The target is Immunity protein 35 domain-containing protein, from Chitinophagaceae.

Target sequence: MLNFEQAKVIALSKLKEIENEAKIRLAFFENDTLSFDYGWVFFYQSEEFVKTGDTQNMIGGNAPILIDKYDGNIYLTGTRKDIKEYVKIYSEFKKTWLS

Starting antibody Fv, heavy chain (HC) and light chain (LC), each numbered sequentially: VH: QVQLQESGPGLVAPSQSLSITCTVSGFSLTSYPVNWVRQPPGKGLEWLGMIYVRGVTNYNSALKSRLSISKDNSKSQVFLKMNSLHTDDTARYYCARQRFPMMDYWGQGTTVTVSS VL: DIVLTQSPASLSASVGETVTITCRASGNAGKEFAWYQQKQGKSPQLLVYYTSKLADGVPSRFSGSGSGTQYSLKINSLQPDDFGSYYCQHIGETYTFGGGTKLEIK

Here is the predicted structure of the unmutated complex.
Amino acid sequence: MLNFEQAKVIALSKLKEIENEAKIRLAFFENDTLSFDYGWVFFYQSEEFVKTGDTQNMIGGNAPILIDKYDGNIYLTGTRKDIKEYVKIYSEFKKTWLS
Amino acid sequence: QVQLQESGPGLVAPSQSLSITCTVSGFSLTSYPVNWVRQPPGKGLEWLGMIYVRGVTNYNSALKSRLSISKDNSKSQVFLKMNSLHTDDTARYYCARQRFPMMDYWGQGTTVTVSS
Amino acid sequence: DIVLTQSPASLSASVGETVTITCRASGNAGKEFAWYQQKQGKSPQLLVYYTSKLADGVPSRFSGSGSGTQYSLKINSLQPDDFGSYYCQHIGETYTFGGGTKLEIK
């Protein structure tokens, strides 16, 4: 299994890819990272919003980044549902993937 | 069909380096981690290390200083390198696919003998 | 790293008997625990994962159990095909195998 530091490295690599595509500086909400049975969920926004809280800097389409601790897969969740729903769907997928 | 096949040198002199290639088919290295495991003659299994889908590696703590695992996703190949060989490194070397928590498919293994 | 002490190292039993193989962890191993079977001259095969879940195609006469530091594999109604070696495994940041149990059928 990955440890948290290794998962964060993978998540940061993905955030950099998104940053380069969007041409916007991005940052994680470091204190909001969700831990669950199959990995971690990393939340991000524009760097300026993370630093200042100014809602004019908020971006859309900032789907939280899920890192699977067993395989290191990256799953972009979504913004349409509560994060608990995405985690539940992913967890059910992992359970059925074993069957 | 999921398959893994190890290819190694057979015989290697002490103090030299070991290189083994695991060629996989029936799955993508971008979707599944791969583990390396060895078995000395008449002895048990020893986990060597693994490579995750994004290239992060974990190693057996006792062997970490001598091990390197890498891969080429486009060639469907995983590589094990072990430096500073001893006769105690004589073993059958396996690669195995990790599906979620466990190793579900194993190669047949390749025997490496470390001898003068 | 967690160290696994597997016992017995070897075991002889008759067809139809029930056997239990144990594995003790040096610290709390949680649920990330597996058992593998290795038949003579073959690669290992997964039997049990997540402490008690059977892999696909494994007969229900195999069962895994345990928690904390003590784990067991039980084989009910031993068959001739069960001959071979059995290994416990803990899944952490590193993976650890037990020393193995060689099961011989009388």
């Amino acid at each position: 299994m990955l440890n948290f530091e290794q998962a964060k490295v993978i998540a940061l690599s993905k955030l950099k890819e998104i940053e380069n595509e969007a041409k916007i500086r991005l940052a994680f909400f470091e204190n909001d990272t969700l831990s669950f049975d199959y990995g971690w969920v990393f939340f991000y926004q524009s760097e300026e919003f993370v630093k200042t809280g100014d809602t004019q800097n908020m971006i859309g389409g900032n789907a939280p980044i899920l890192i699977d601790k067993y395989d290191g897969n990256i799953y972009l969740t979504g913004t349409r549902k509560d994060i608990k729903e995405y985690v539940k769907i992913y967890s059910e997928f992992k359970k059925t993937w074993l069957s | 069909q999921v398959q893994l096949q190890e290819s190694g040198p057979g015989l290697v002199a002490p103090s030299q380096s070991l290189s083994i290639t695991c060629t996989v088919s029936g799955f993508s290295l971008t979707s599944y981690p791969v583990n390396w495991v060895r078995q000395p003659p008449g002895k048990g299994l020893e986990w060597l290390g693994m490579i995750y889908v994004r290239g992060v590696t974990n190693y057996n703590s006792a062997l970490k200083s001598r091990l390197s695992i890498s891969k080429d996703n486009s060639k469907s190949q995983v590589f094990l390198k072990m430096n500073s060989l001893h006769t105690d490194d004589t073993a059958r070397y396996y690669c195995a696919r990790q599906r979620f928590p466990m190793m579900d498919y194993w190669g047949q293994g390749t025997t490496v003998t470390v001898s003068s | 790293d967690i160290v696994l002490t597997q016992s017995p190292a070897s075991l002889s039993a008759s067809v139809g008997e029930t056997v239990t193989i144990t594995c003790r962890a040096s610290g709390n191993a949680g649920k990330e625990f597996a058992w593998y079977q290795q038949k003579q001259g073959k690669s290992p095969q997964l039997l049990v994962y997540y402490t008690s879940k059977l892999a696909d195609g494994v007969p229900s006469r195999f069962s895994g159990s345990g928690s904390g530091t003590q784990y067991s594999l039980k084989i009910n109604s031993l068959q001739p095909d069960d001959f071979g070696s059995y290994y416990c495994q803990h899944i952490g940041e590193t993976y650890t195998f037990g020393g193995g149990t060689k099961l011989e059928i009388k």

Every structure and every effect on binding described here is a plausible estimate computed by a prediction model; nothing has been measured.

## Round 1: HC M103L

The substitution M103L, in CDR-H3 of HC, scores level with the starting design, which stays the working design. Neither M103 nor L103 makes a steady contact with the target. Both side chains are hydrophobic and similar in size, which probably explains the small effect. Elsewhere, LC Y49 gains an H-bond to the backbone of target L98, while HC R99 no longer packs against L98.

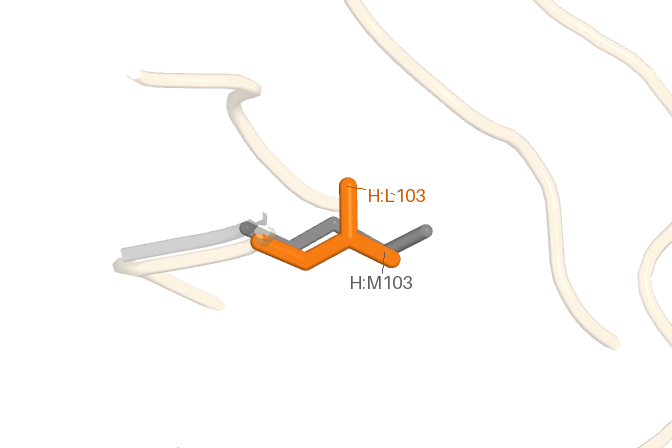
HC M103L, with the old side chain in gray and the new one in orange; no target residue, which would be blue, is close enough to be drawn. Each close-up shows one of several predicted models, with close polar atoms joined by dashes; the text counts only contacts that most of the models share.

## Round 2: HC S31T and F100P

Two HC substitutions arrive together, S31T in CDR-H1 and F100P in CDR-H3, and the pair scores below the working design, which is kept. F100 packs against target Y38, Y70, K94 and L98; P100 reaches only Y70 and D71. Position 31 changes little, with S31 lightly touching N73 and T31 lightly touching D71 and N73. LC Y49 also loses its packing on L98. The loss of a large aromatic side chain at 100 is the likelier cause, though the pair doesn't isolate it.

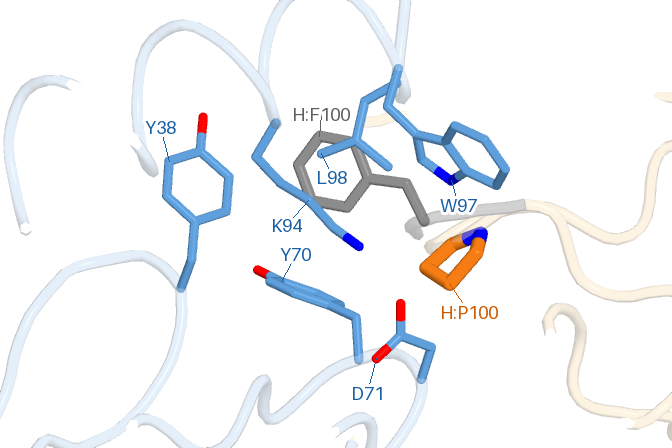
HC F100P beside target residues Y38, Y70, D71, K94, W97 and L98.

## Round 3: LC E93D

In CDR-L3 of LC, the substitution E93D scores below the working design, so E93 stays. E93 H-bonds to target N3 and packs against it. D93 loses both interactions and makes only slight contact with M1. Aspartate carries the same negative charge on a shorter side chain, so reach, rather than charge, is the probable problem.

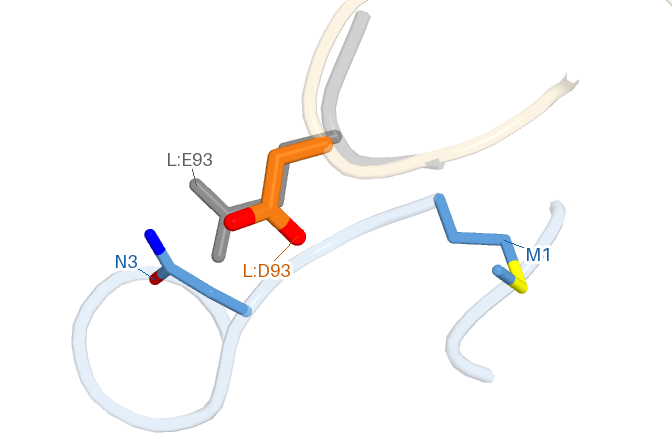
LC E93D beside target residues M1 and N3.

## Round 4: HC Y32N, P33W and V56N

This round combines Y32N and P33W in CDR-H1 with V56N in CDR-H2, all in HC. The trio scores far below the working design and is dropped. Beforehand, Y32 packs on target W97, P33 on D71, and V56 on L2, Q6 and I10. Afterwards the model can't place the binder with confidence, so there are no reliable new contacts to compare. Putting polar asparagine where V56 meets hydrophobic L2 and I10 may contribute, but the three substitutions can't be separated.

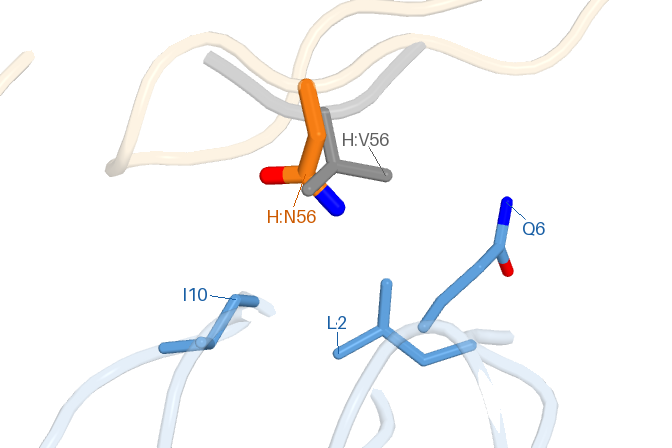
HC V56N, laid onto the earlier design's pose, beside target residues L2, Q6 and I10.

## Round 5: HC V56N and LC E32V

V56N returns in HC, now paired with E32V in CDR-L1 of LC. Together they score far below the working design, which again stands. The predicted pose itself shifts: N56 now H-bonds to target N73, and V32 packs on target E92 and F93. In the working design, E32 instead packs on M1 and Y70 and H-bonds to Y70. Valine's side chain can't form that H-bond, a possible part of the loss, but neither substitution is tested alone.

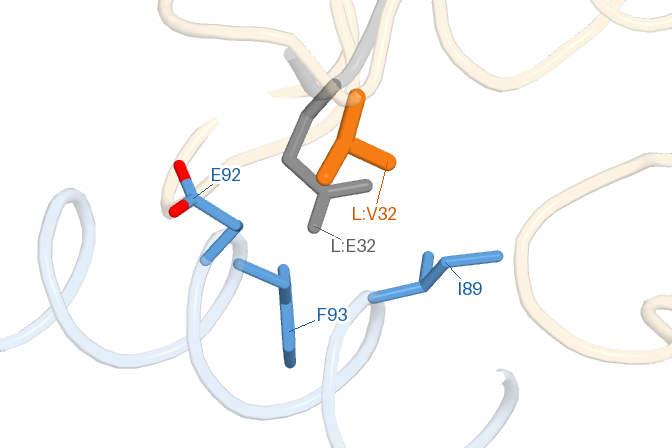
LC E32V in the new pose, with the old binder laid onto it, beside target residues I89, E92 and F93.

## Round 6: HC V56I

Here V56I is the only substitution, and it scores level with the working design, which remains unchanged. I56 still packs on target Q6 and I10, though no longer on L2, and HC R99 loses its packing on L98. Swapping one hydrophobic aliphatic side chain for another probably preserves what matters at this position.

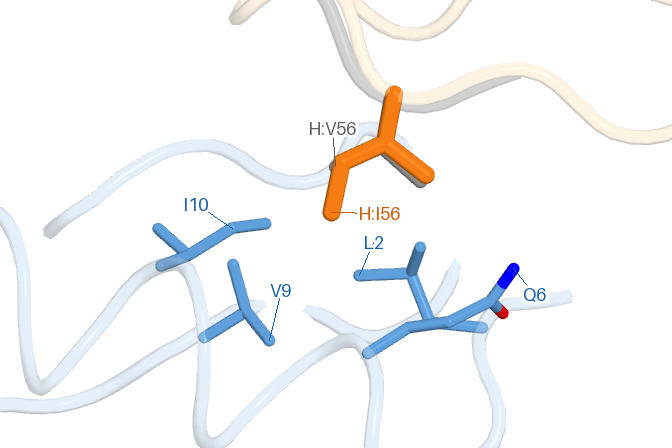
HC V56I beside target residues L2, Q6, V9 and I10.

## Round 7: HC V53N

V53N, in CDR-H2 of HC, scores below the working design, and V53 is retained. The backbone-to-backbone H-bond with target D71 survives. N53 also gains an H-bond to N73, but its packing shrinks from D71, G72 and N73 to D71 alone. The new polar interaction apparently doesn't repay the lost packing. HC R99 loses its packing on L98 too, but the same loss accompanies V56I, which scores level.

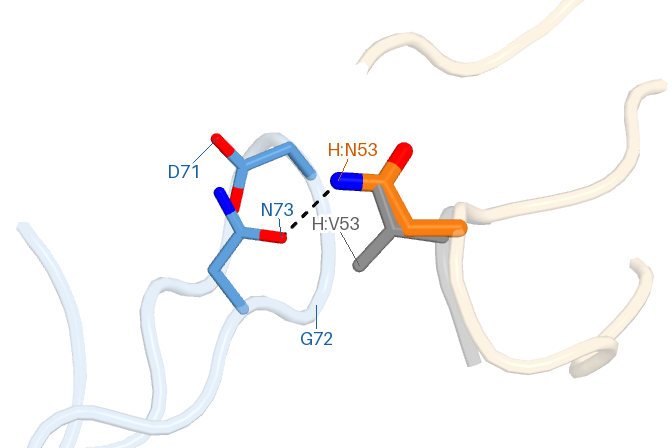
HC V53N beside target residues D71, G72 and N73.

## Round 8: HC R54K and N58S

Two CDR-H2 substitutions in HC, R54K and N58S, together score above the working design and are carried forward. K54 keeps the packing on target I10 and I74 but gives up R54's salt bridge with E17. S58 keeps the H-bond to Q6 but loses the one to the backbone of M1. The backbone of HC T57 gains an H-bond to Q6, while HC R99 stops packing on L98. With more contacts lost than gained, the contacts don't clearly explain the improvement, nor can it be assigned to either substitution.

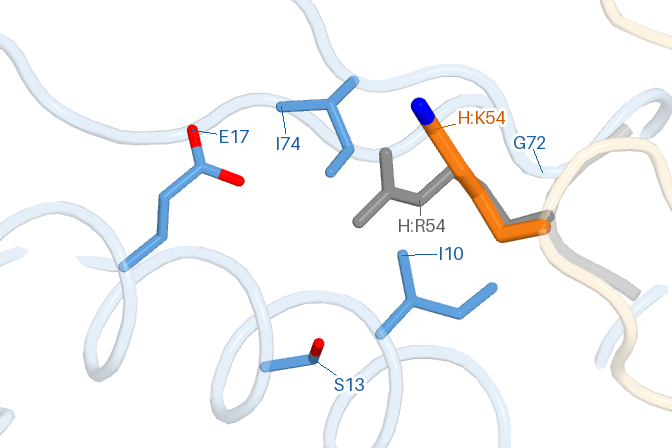
HC R54K beside target residues I10, S13, E17, G72 and I74.

## Round 9: HC R99N, F100R and M102K

Three neighboring CDR-H3 substitutions in HC, R99N, F100R and M102K, score below the working design as a group and are not kept. R99 packs on target W97, whereas N99 has no steady contact. F100 packs on Y38, Y70, K94, W97 and L98; R100 retains only K94 and W97. K102 touches W97 lightly, and HC Q98 loses its H-bond to the backbone of Y70. Placing positively charged R100 near positively charged K94 is a plausible penalty, though not an isolated one.

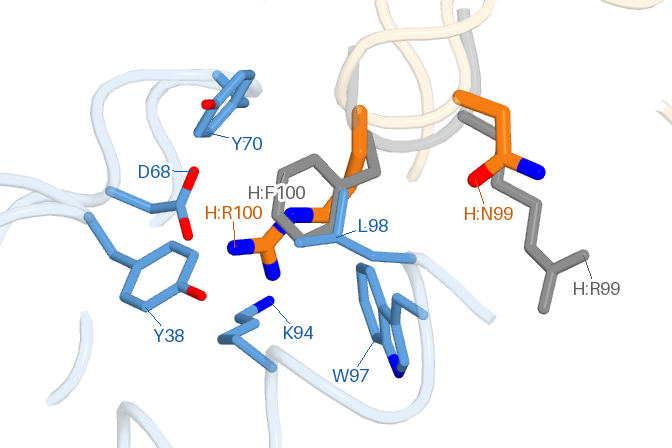
HC R99N and F100R beside target residues Y38, D68, Y70, K94, W97 and L98.

## Round 10: HC V53A and S58V, LC E93S

V53A and S58V in HC join E93S in LC, and the combination scores far below the working design, which holds. Before the change, V53 packs on target D71, G72 and N73, S58 H-bonds to Q6, and E93 packs on N3. The altered binder has no confidently predicted placement. All three side chains lose size or polarity that serves these contacts, but how much each matters remains unknown.

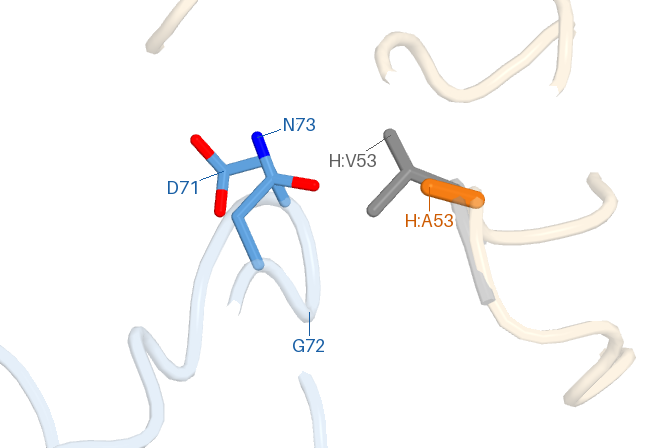
HC V53A beside target residues D71, G72 and N73.

## Round 11: HC Y52F and V53F, LC Y95L

Y52F and V53F, adjacent in CDR-H2 of HC, are combined with Y95L in CDR-L3 of LC. This set scores far below the working design and goes no further. Y52 packs on target M1, L2, Y70 and D71 and H-bonds to the backbone of M1 and L2; V53 packs on D71, G72 and N73; Y95 only grazes M1. No trustworthy pose emerges for the variant. The bulk of F53 may be hard to accommodate, but the contacts can't settle which substitution is responsible.

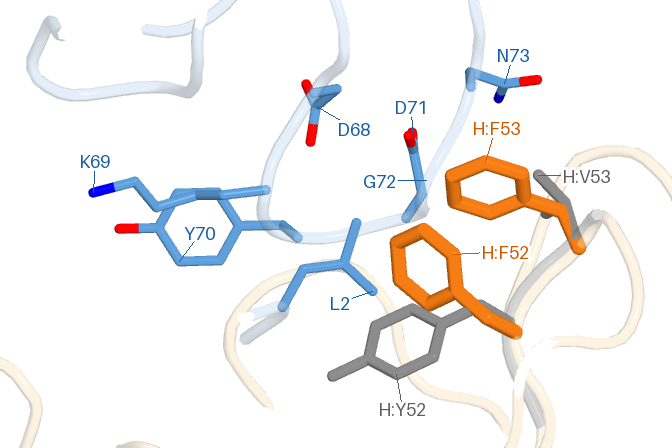
HC Y52F and V53F, laid onto the earlier design's pose, beside target residues L2, D68, K69, Y70, D71, G72 and N73.

## Round 12: HC P33Y and LC Y50W

P33Y in CDR-H1 of HC is paired with Y50W in CDR-L2 of LC. The pair scores far below the working design, so both original residues stay. P33 packs on target D71 and Y50 on L98, but the variant's position on the target is too uncertain to read new contacts. Both replacements are larger, so crowding is possible at either site.

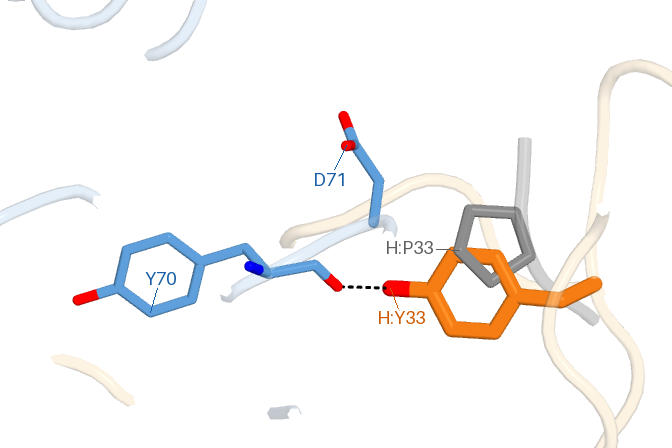
HC P33Y beside target residues Y70 and D71.

## Round 13: HC P101R

P101R, a lone substitution in CDR-H3 of HC, scores above the working design and is carried forward. P101 packs on target Y70; R101 keeps that packing and adds an H-bond to Y70. Arginine is long and polar, which probably lets it do both. LC E93 also gains an H-bond to N3.

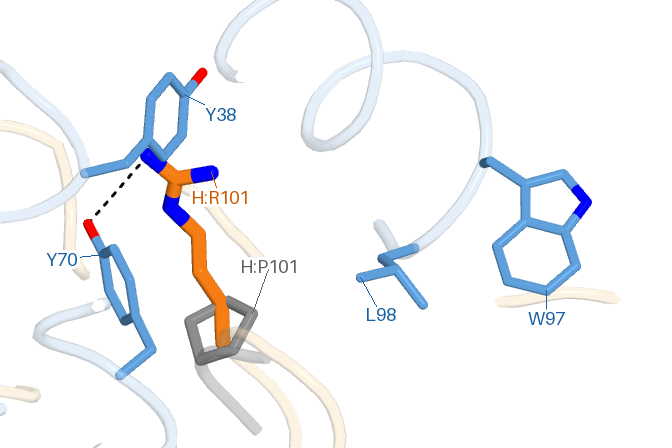
HC P101R beside target residues Y38, Y70, W97 and L98.

## Round 14: HC Y52F and R99N, LC I91L

Y52F and R99N in HC are tested with I91L in CDR-L3 of LC. The trio scores above the working design and replaces it. F52 keeps Y52's packing on target M1, L2, Y70 and D71 but loses the H-bonds to the backbone of M1 and L2. N99 H-bonds to W97, where R99 H-bonds to the backbone of L98. Residue 91 touches M1 only lightly in either form. HC F100 gains packing on W97, and HC M102 and LC Y49 gain it on L98, while HC Q98 loses its H-bond to the backbone of Y70. The added hydrophobic packing may outweigh the lost H-bonds, but credit can't be divided among the substitutions.

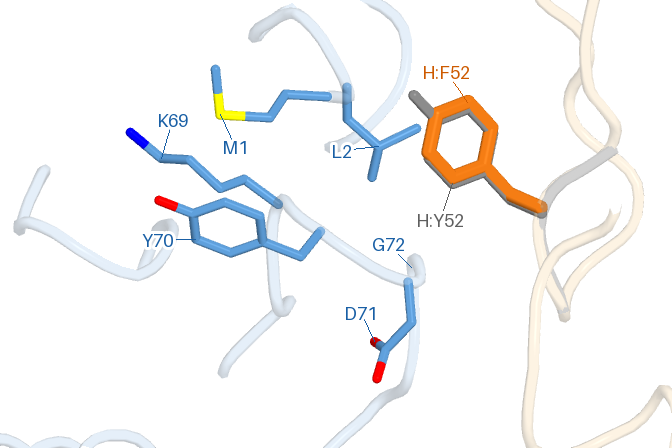
HC Y52F beside target residues M1, L2, K69, Y70, D71 and G72.

## Round 15: HC P33H

P33H, alone in CDR-H1 of HC, scores far below the working design, and P33 remains. P33 packs on target D71, while the variant has no reliable predicted pose. Histidine, like the tryptophan and tyrosine tried here earlier, is larger than proline, so limited space is a reasonable inference, though the contacts can't confirm it.

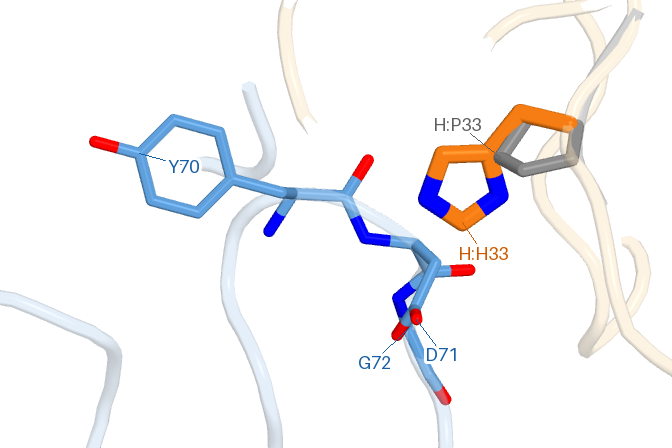
HC P33H, laid onto the earlier design's pose, beside target residues Y70, D71 and G72.

## The final design

The best design overall is the one from round 14. It carries Y52F, R54K, N58S, R99N and P101R in HC and I91L in LC, and it scores far above the starting design.

Final design, HC and LC: VH: QVQLQESGPGLVAPSQSLSITCTVSGFSLTSYPVNWVRQPPGKGLEWLGMIFVKGVTSYNSALKSRLSISKDNSKSQVFLKMNSLHTDDTARYYCARQNFRMMDYWGQGTTVTVSS VL: DIVLTQSPASLSASVGETVTITCRASGNAGKEFAWYQQKQGKSPQLLVYYTSKLADGVPSRFSGSGSGTQYSLKINSLQPDDFGSYYCQHLGETYTFGGGTKLEIK

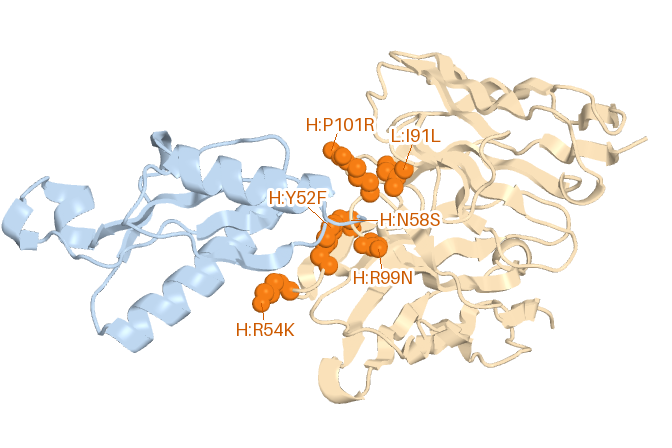
The whole final complex, with the target in pale blue, the binder in pale orange, and the side chains that differ from the start as orange spheres.

## What this target wants from a binder

The predictions favor a compact, largely hydrophobic CDR-H2 and CDR-H3 surface, supported by a few well-placed polar contacts.

In HC, position 33 favors proline against D71: histidine alone scores far below, and tryptophan and tyrosine do so in combinations. Position 53 favors valine along D71, G72 and N73. Asparagine alone scores below, while alanine and phenylalanine appear only in groups that fail to hold a confident pose. Position 56 suits valine or isoleucine near Q6 and I10; asparagine is doubtful, though never tested alone. Position 52 tolerates phenylalanine in one combination but not another, so its aromatic packing seems useful while its partners matter.

Position 100 favors phenylalanine among Y38, Y70, K94, W97 and L98. Proline and arginine both score below there, each alongside other substitutions, and added positive charge near K94 looks risky. At 101, arginine is favored on its own, pairing an H-bond with packing on Y70. Lysine at 54, serine at 58 and asparagine at 99 belong to favored combinations, but their separate effects are unknown.

In LC, position 93 favors glutamate, long enough to reach N3; aspartate alone scores below. Glutamate at 32 fits its H-bond to Y70, though the evidence against valine is shared with another substitution.